# Designing an antibody against phosphocarrier protein NPr

The site on phosphocarrier protein NPr from Proteus mirabilis posed a mixed chemical problem. Its helices exposed methionine, isoleucine, leucine and other nonpolar side chains, with aspartates and glutamates close by. A binder had to cover the greasy surface without stranding those carboxylates away from water or a polar partner.

Target sequence: MTQYRRVAIKNRLGMHARPAMKLFDLVNTFQSTVTLRNHEGVEAQADSVIAMLMLDSEQGSHIDIEASGCDEKEAIDAIIALFESGFDED

Starting antibody Fv: VH: QITLKESGPTLVKPTQTLTLTCTVSGFSLTSNHVNWIRQPPGKALEWLGVIVKNGNTVYNAAFMSRLTITKDNSKNQVVLTMNNMDPVDTATYYCARLIKINNRLVLDYWGQGTLVTVSS VL: DIQMTQSPSSLSASVGDRVTITCKASQDIYRYLAWYQQKPGKAPKLLIYDASTLHTGVPDRFSGSGYGTDFTFTISSLQPEDIATYFCQQYKGTRFTFGQGTKLEIK

Computed backbone of the complex, before any changes:
Amino acid sequence: MTQYRRVAIKNRLGMHARPAMKLFDLVNTFQSTVTLRNHEGVEAQADSVIAMLMLDSEQGSHIDIEASGCDEKEAIDAIIALFESGFDED
Amino acid sequence: QITLKESGPTLVKPTQTLTLTCTVSGFSLTSNHVNWIRQPPGKALEWLGVIVKNGNTVYNAAFMSRLTITKDNSKNQVVLTMNNMDPVDTATYYCARLIKINNRLVLDYWGQGTLVTVSS
Amino acid sequence: DIQMTQSPSSLSASVGDRVTITCKASQDIYRYLAWYQQKPGKAPKLLIYDASTLHTGVPDRFSGSGYGTDFTFTISSLQPEDIATYFCQQYKGTRFTFGQGTKLEIK
């Protein structure tokens, strides 16, 4: 019913504007709602770029990801792949 | 007590660069986030961008080519720089603190604003 | 980008009246909505966040409701000190956007 995954932030600059925008664009291709939670328990919906920027997450920290909806498995797999790629930056 | 105060020139000529400073008191820039918002006369407020506590920024796409927000944590200052000003950029400029309450984003304290007029 | 359309643009009412202002979002914004009061010559002040939750110190004559695209702000019994412009603000998407405001006047 709901998919949960934990990922590490791999890119050097962490969750700055570019990763937040990429994740926002990716999530918008799915019907599922996506929530991110940092190691301090701060949450952000992935449909708000400003909220995601406020996670303040750095390289090496973890993000908990929750996806819920009709395409939740496809959504979370795609999101994990994006984090695993380091958002195509160093 | 929490305050934000905008300062800078009130008159700018077309093509010049605007620099505004937001001086904050009652909270630390190392643990808080500050936005710039403007209101053209008779029009809706326009969000320009935010600088978050770790120094990262995100800007309104309509302005990002000419907009920079920086800060100096030790001076309690957040600085807006906007290049190539035009008469349509005439507006009251506000800085405002962004916080999260129960995982909801709010602008809880605003400066009083400063009117910037762009004209020859 | 998500457009906020606020109505009415101005409103005149008597002390004691019930006042209703609406904001309509161009897309589903869930509950990502706040209401602000801006008195003439003053900084905006947060009244309501999460569509319906009163901010600390805000009188209970103010209320908000709604979910998705249609949101309502209500003053249950208008007071003289409520002369102000009221506007909504949303934070879904890539930027904050604001309603154009409702100027409230006392008859």

All structures and binding outcomes described here were predicted by computation rather than measured. Antibody residues are marked HC (heavy chain) or LC (light chain), and unmarked residues belong to NPr. Numbering is sequential along each chain, not by an antibody scheme.

In the starting model, HC His33, HC Leu98 and HC Leu105 gathered around Met54, while HC Trp47 and LC Phe96 lay against Ile50. Each mutant was built on and compared with the template, the best design so far, beginning with this one.

## HC lysine 53 to arginine and HC asparagine 54 to arginine

With arginine at both positions, the mutant ranked about level with the template. HC Arg53 kept the lysine's salt bridge to Asp56 and added another to Glu40. HC Arg54 exchanged a hydrogen bond to Asp56 for a salt bridge to Glu58. Small packing losses elsewhere may have offset these ion pairs.

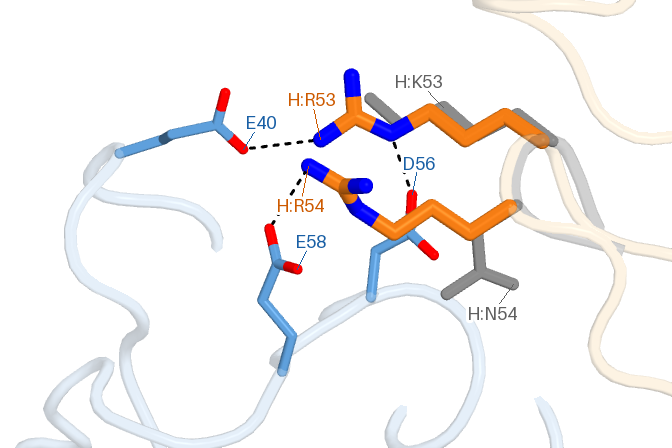
HC lysine 53 and HC asparagine 54 to arginine, with old side chains gray, new ones orange, and target Glu40, Asp56 and Glu58 blue. Only one of the repeated predictions is pictured each time, with dashes for its possible hydrogen bonds; the text counts only contacts that most of the models share.

## HC isoleucine 99 to threonine

Threonine at this CDR-H3 position made a poorer predicted binder. Both side chains only grazed Met54, while LC Tyr32 lost packing against Asp47 and gained a hydrogen bond to Gln45. The contacts offered no clear explanation.

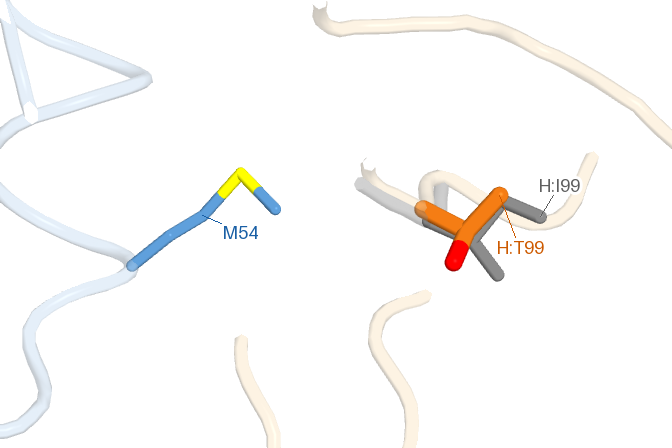
HC isoleucine 99 to threonine, near target Met54.

## HC asparagine 54 to serine

Serine left the ranking essentially unchanged. It gave up the asparagine's packing against Asp56 but hydrogen-bonded to it through both side chain and backbone. A smaller polar residue apparently sufficed in this part of CDR-H2.

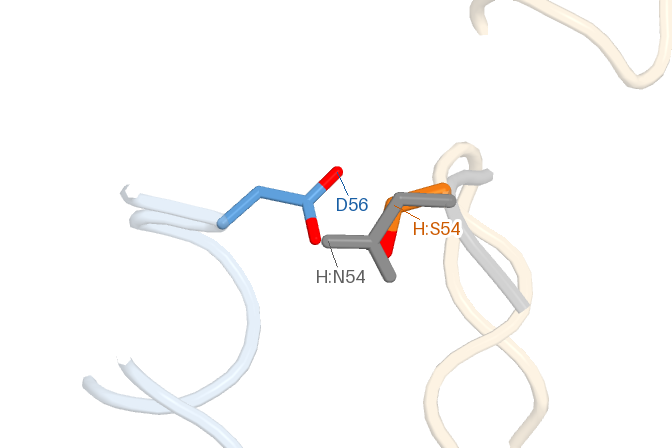
HC asparagine 54 to serine, beside target Asp56.

## HC asparagine 54 to tyrosine and LC tyrosine 32 to arginine

This double mutant ranked slightly worse. HC Tyr54 preserved the contacts with Asp56. In CDR-L1, LC Arg32 replaced the tyrosine's packing and hydrogen bond to Asp47 with a salt bridge, and LC Tyr91 lost its backbone hydrogen bond to Ser48. The new charge pair may not have repaid those losses, though neither mutation was tested alone.

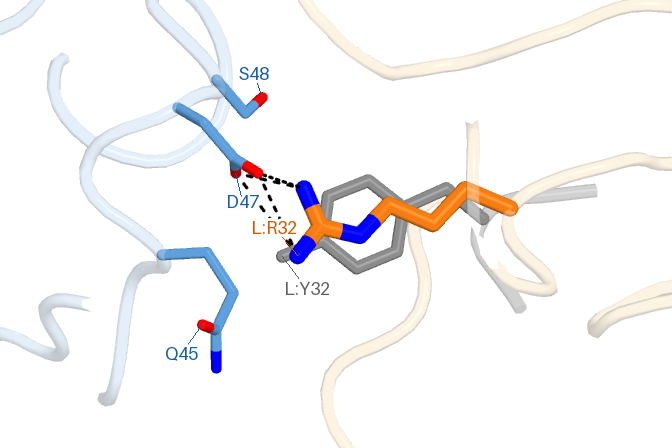
LC tyrosine 32 to arginine, with target Gln45, Asp47 and Ser48.

## HC asparagine 54 to arginine and HC threonine 57 to serine

Together, arginine and serine gave a poorer predicted binder. HC Arg54 formed a salt bridge with Asp56 and hydrogen bonds to the backbone of Leu13, Asp56 and Ser57. HC Ser57, like the threonine, hardly reached the target. Packing elsewhere on Gln45, Leu53 and Met54 diminished, which perhaps outweighed the richer polar network.

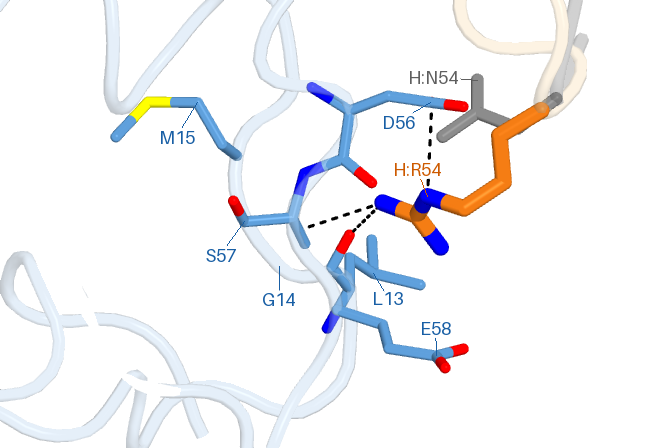
HC asparagine 54 to arginine, with target Leu13, Asp56, Ser57 and Glu58.

## HC valine 58 to arginine and LC threonine 94 to tyrosine

The mutant carrying both changes ranked better and became the template. HC Arg58 kept the valine's contact with Ala17, left Leu53 and reached Met21 and Val49. In CDR-L3, LC Tyr94 gave up Val49, stayed against Met21 and Phe24, and added a hydrogen bond to Asp25. Tyrosine plausibly suited this boundary, offering a ring to the nonpolar residues and a hydroxyl to the acid, but this comparison could not divide the credit.

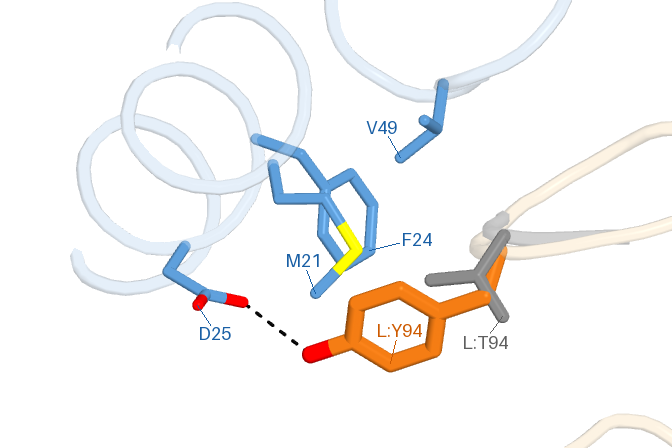
LC threonine 94 to tyrosine, with target Met21, Phe24, Asp25 and Val49.

## HC lysine 100 to arginine and LC tyrosine 32 to asparagine

This pair produced a far poorer predicted binder. HC Arg100 retained the lysine's contacts with Met54 and the Glu43 backbone, adding Val42 and the Ala51 backbone. The short LC Asn32, however, scarcely reached Asp47, forfeiting the tyrosine's hydrogen bond and its packing on Gln45 and Asp47. Losing the ring was a plausible cause, although the arginine could not be cleared.

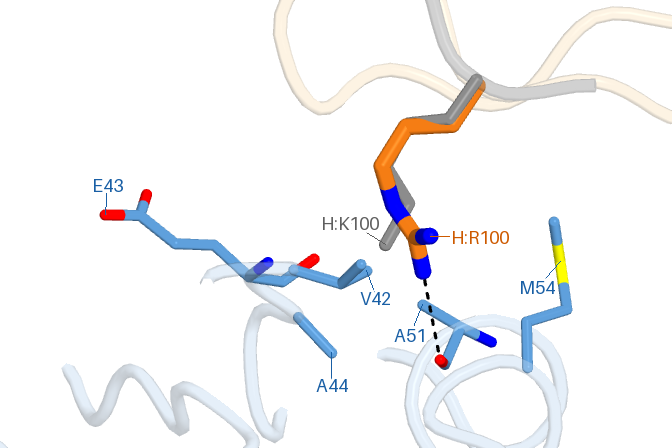
HC lysine 100 to arginine, with target Val42, Glu43, Ala51 and Met54.

## LC tyrosine 30 to lysine and LC tyrosine 94 to threonine

These mutations ranked about the same as the template. LC Lys30 made a salt bridge with Asp47, which the tyrosine had merely brushed. LC Thr94 regained Val49 but lost the bond to Asp25, and HC Arg58 slipped off Ala17 and Met21. Gains and losses may have cancelled.

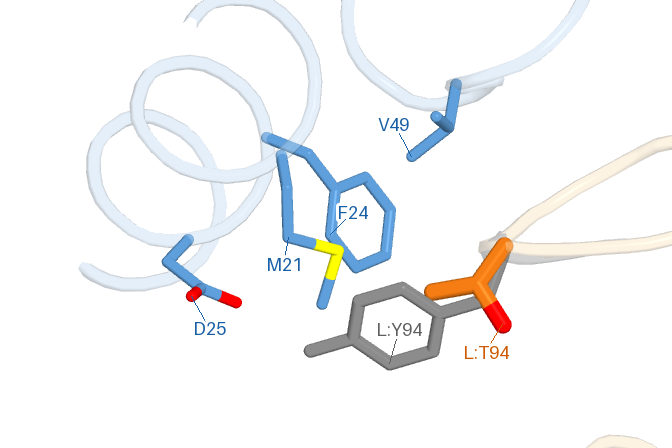
LC tyrosine 94 to threonine, with target Met21, Phe24, Asp25 and Val49.

## LC tyrosine 94 to threonine

On its own, the return to threonine ranked slightly worse. Again the Asp25 hydrogen bond disappeared, along with HC Arg58's packing on Ala17 and Met21. This isolated a modest benefit from LC Tyr94 and suggested that LC Lys30 had compensated a little in the previous mutant.

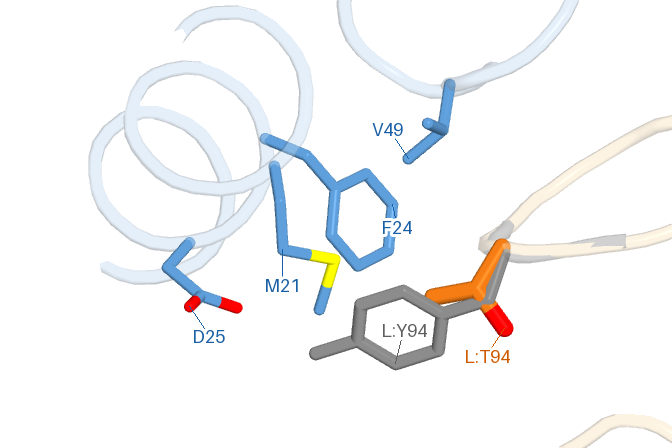
The single mutation LC tyrosine 94 to threonine, near target Met21, Phe24, Asp25 and Val49.

## HC threonine 57 to tryptophan

Tryptophan made neither a better nor a poorer predicted binder. Despite its bulk, it skimmed Ala17 and Leu53 just as threonine had, so the added surface seemingly went unused.

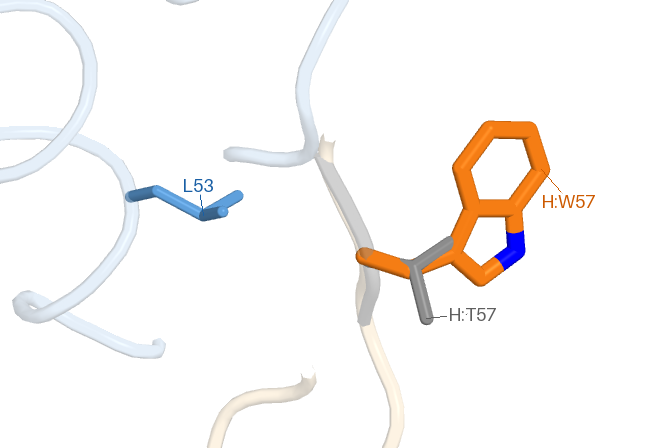
HC threonine 57 to tryptophan, near target Leu53.

## HC asparagine 103 to glycine and LC tyrosine 91 to glutamate

With glycine and glutamate installed, the mutant ranked worse. HC Gly103 lost the asparagine's faint contact with Glu43, Ala44 and Gln45, while LC Glu91 kept the backbone hydrogen bond to Ser48. LC Tyr32 lost its Gln45 packing and Asp47 hydrogen bond. Either negative charge near an acidic surface or a more flexible CDR-H3 could have been responsible.

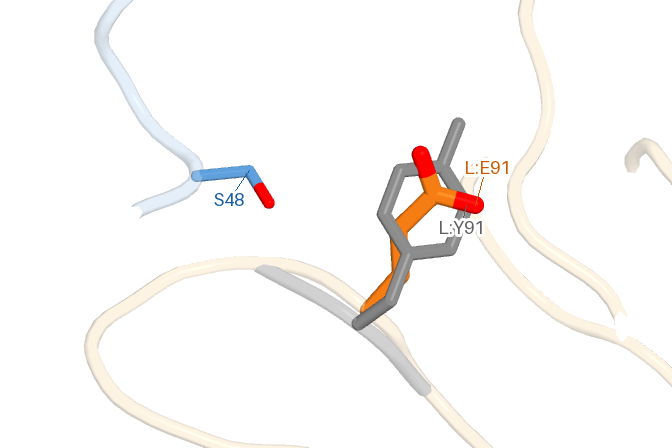
LC tyrosine 91 to glutamate, beside target Ser48.

## LC lysine 92 to arginine

Swapping lysine for arginine barely moved the ranking. LC Arg92 still rested against Asp47 and added a hydrogen bond to Asn28. Surface hydrogen bonds compete with water, which may explain why this one brought no clear gain.

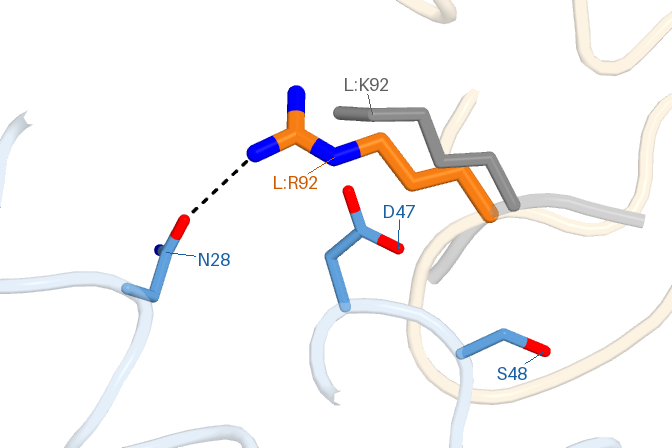
LC lysine 92 to arginine, with target Asn28, Asp47 and Ser48.

## HC asparagine 54 to arginine

Arginine alone gave a slightly better predicted binder, which became the template. Where asparagine had engaged only Asp56, HC Arg54 packed against and formed salt bridges with both Asp56 and Glu58. Charge complementarity probably helped, but the benefit seemed to depend on context, since neither earlier double mutant containing it had improved on the starting design.

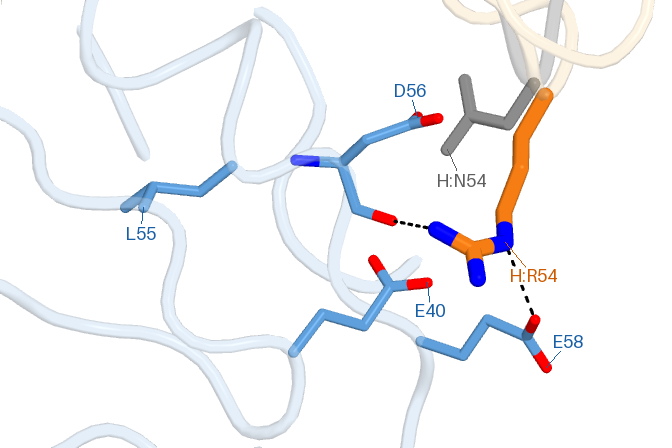
HC asparagine 54 to arginine, with target Glu40, Leu55, Asp56 and Glu58.

## LC tyrosine 94 to asparagine

The asparagine mutant ranked far worse. LC Asn94 still touched Met21 and Phe24 but made no bond to Asp25, and LC Tyr32 lost its bond to Asp47. Threonine had also lacked the Asp25 bond, at little cost on the previous template. The larger penalty may therefore have come from placing a polar amide against nonpolar side chains.

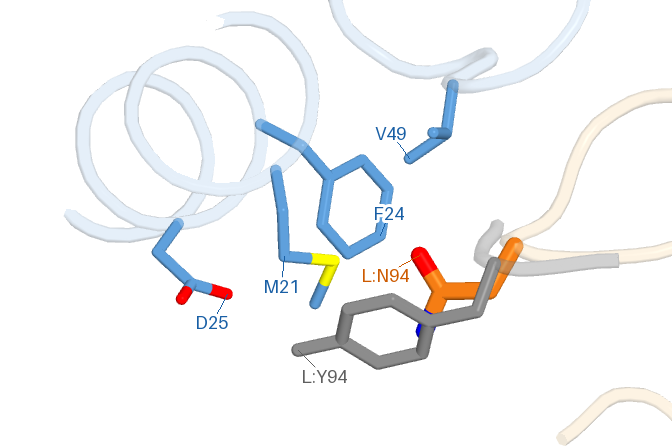
LC tyrosine 94 to asparagine, with target Met21, Phe24, Asp25 and Val49.

## HC lysine 100 to leucine and LC phenylalanine 96 to aspartate

A far poorer predicted binder resulted from this pair. Its placement on NPr was too uncertain for new contacts to be read. In the template, HC Lys100 had bonded to the Glu43 backbone and touched Met54, and LC Phe96 had covered Ile50. Removing the amine or bringing a carboxylate toward Ile50 could each have been costly.

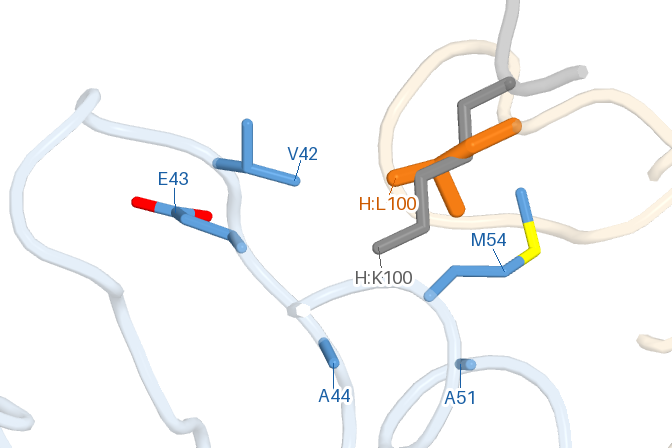
HC lysine 100 to leucine, with target Val42, Glu43, Ala51 and Met54.

## HC arginine 54 to asparagine and HC arginine 58 to leucine

This combination ranked better and replaced the template. HC Asn54 surrendered the salt bridges but still hydrogen-bonded to Asp56. HC Leu58 kept Met21 and Val49 and traded Ala17 for Ile50, while LC Tyr94 gained Val49. The mutant differed only by this leucine from the earlier, lower-ranked template with HC Asn54 and HC Arg58, so the gain was attributable to leucine. Its branched, uncharged side chain probably fitted the hydrophobic patch more comfortably.

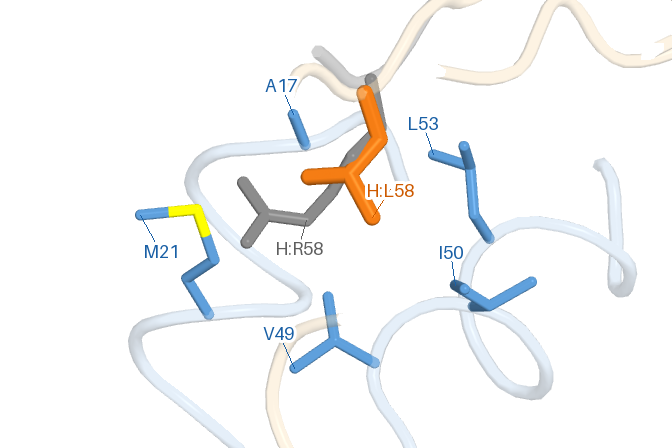
HC arginine 58 to leucine, with target Ala17, Met21, Val49, Ile50 and Leu53.

## The final design and what NPr asked of a binder

That mutant was the best overall and a far better predicted binder than the start. It retained two mutations, HC valine 58 to leucine and LC threonine 94 to tyrosine.

Final sequence: VH: QITLKESGPTLVKPTQTLTLTCTVSGFSLTSNHVNWIRQPPGKALEWLGVIVKNGNTLYNAAFMSRLTITKDNSKNQVVLTMNNMDPVDTATYYCARLIKINNRLVLDYWGQGTLVTVSS VL: DIQMTQSPSSLSASVGDRVTITCKASQDIYRYLAWYQQKPGKAPKLLIYDASTLHTGVPDRFSGSGYGTDFTFTISSLQPEDIATYFCQQYKGYRFTFGQGTKLEIK

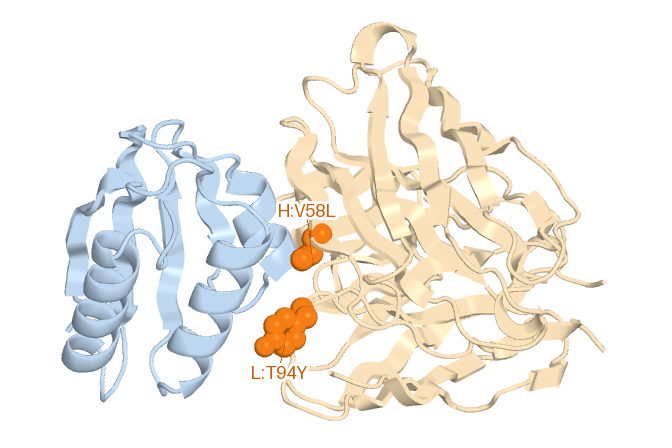
The final complex, with NPr pale blue, the antibody pale orange, and side chains that differ from the start as orange spheres.

The predictions favored nonpolar cover for the helical patch: leucine at HC 58 against Met21, Val49 and Ile50, and tyrosine at LC 94 spanning Met21, Phe24 and Asp25. These complemented an inherited core of HC Trp47 and LC Phe96 on Ile50, and HC His33, HC Leu98 and HC Leu105 on Met54.

Around that core, the preferred designs kept polar partners. LC Tyr32 bonded to Asp47, HC Lys100 to the Glu43 backbone, and the backbones of LC Tyr91 and LC Gly93 to the stretch from Asp47 to Val49. HC 54 accepted asparagine, serine or arginine opposite Asp56, and extra salt bridges brought a slight predicted gain at most.

The predictions disfavored asparagine at LC 94 and threonine at HC 99. With less certainty, because the mutations came in pairs, they also argued against replacing LC Tyr32 or putting acidic residues at LC 91 or LC 96.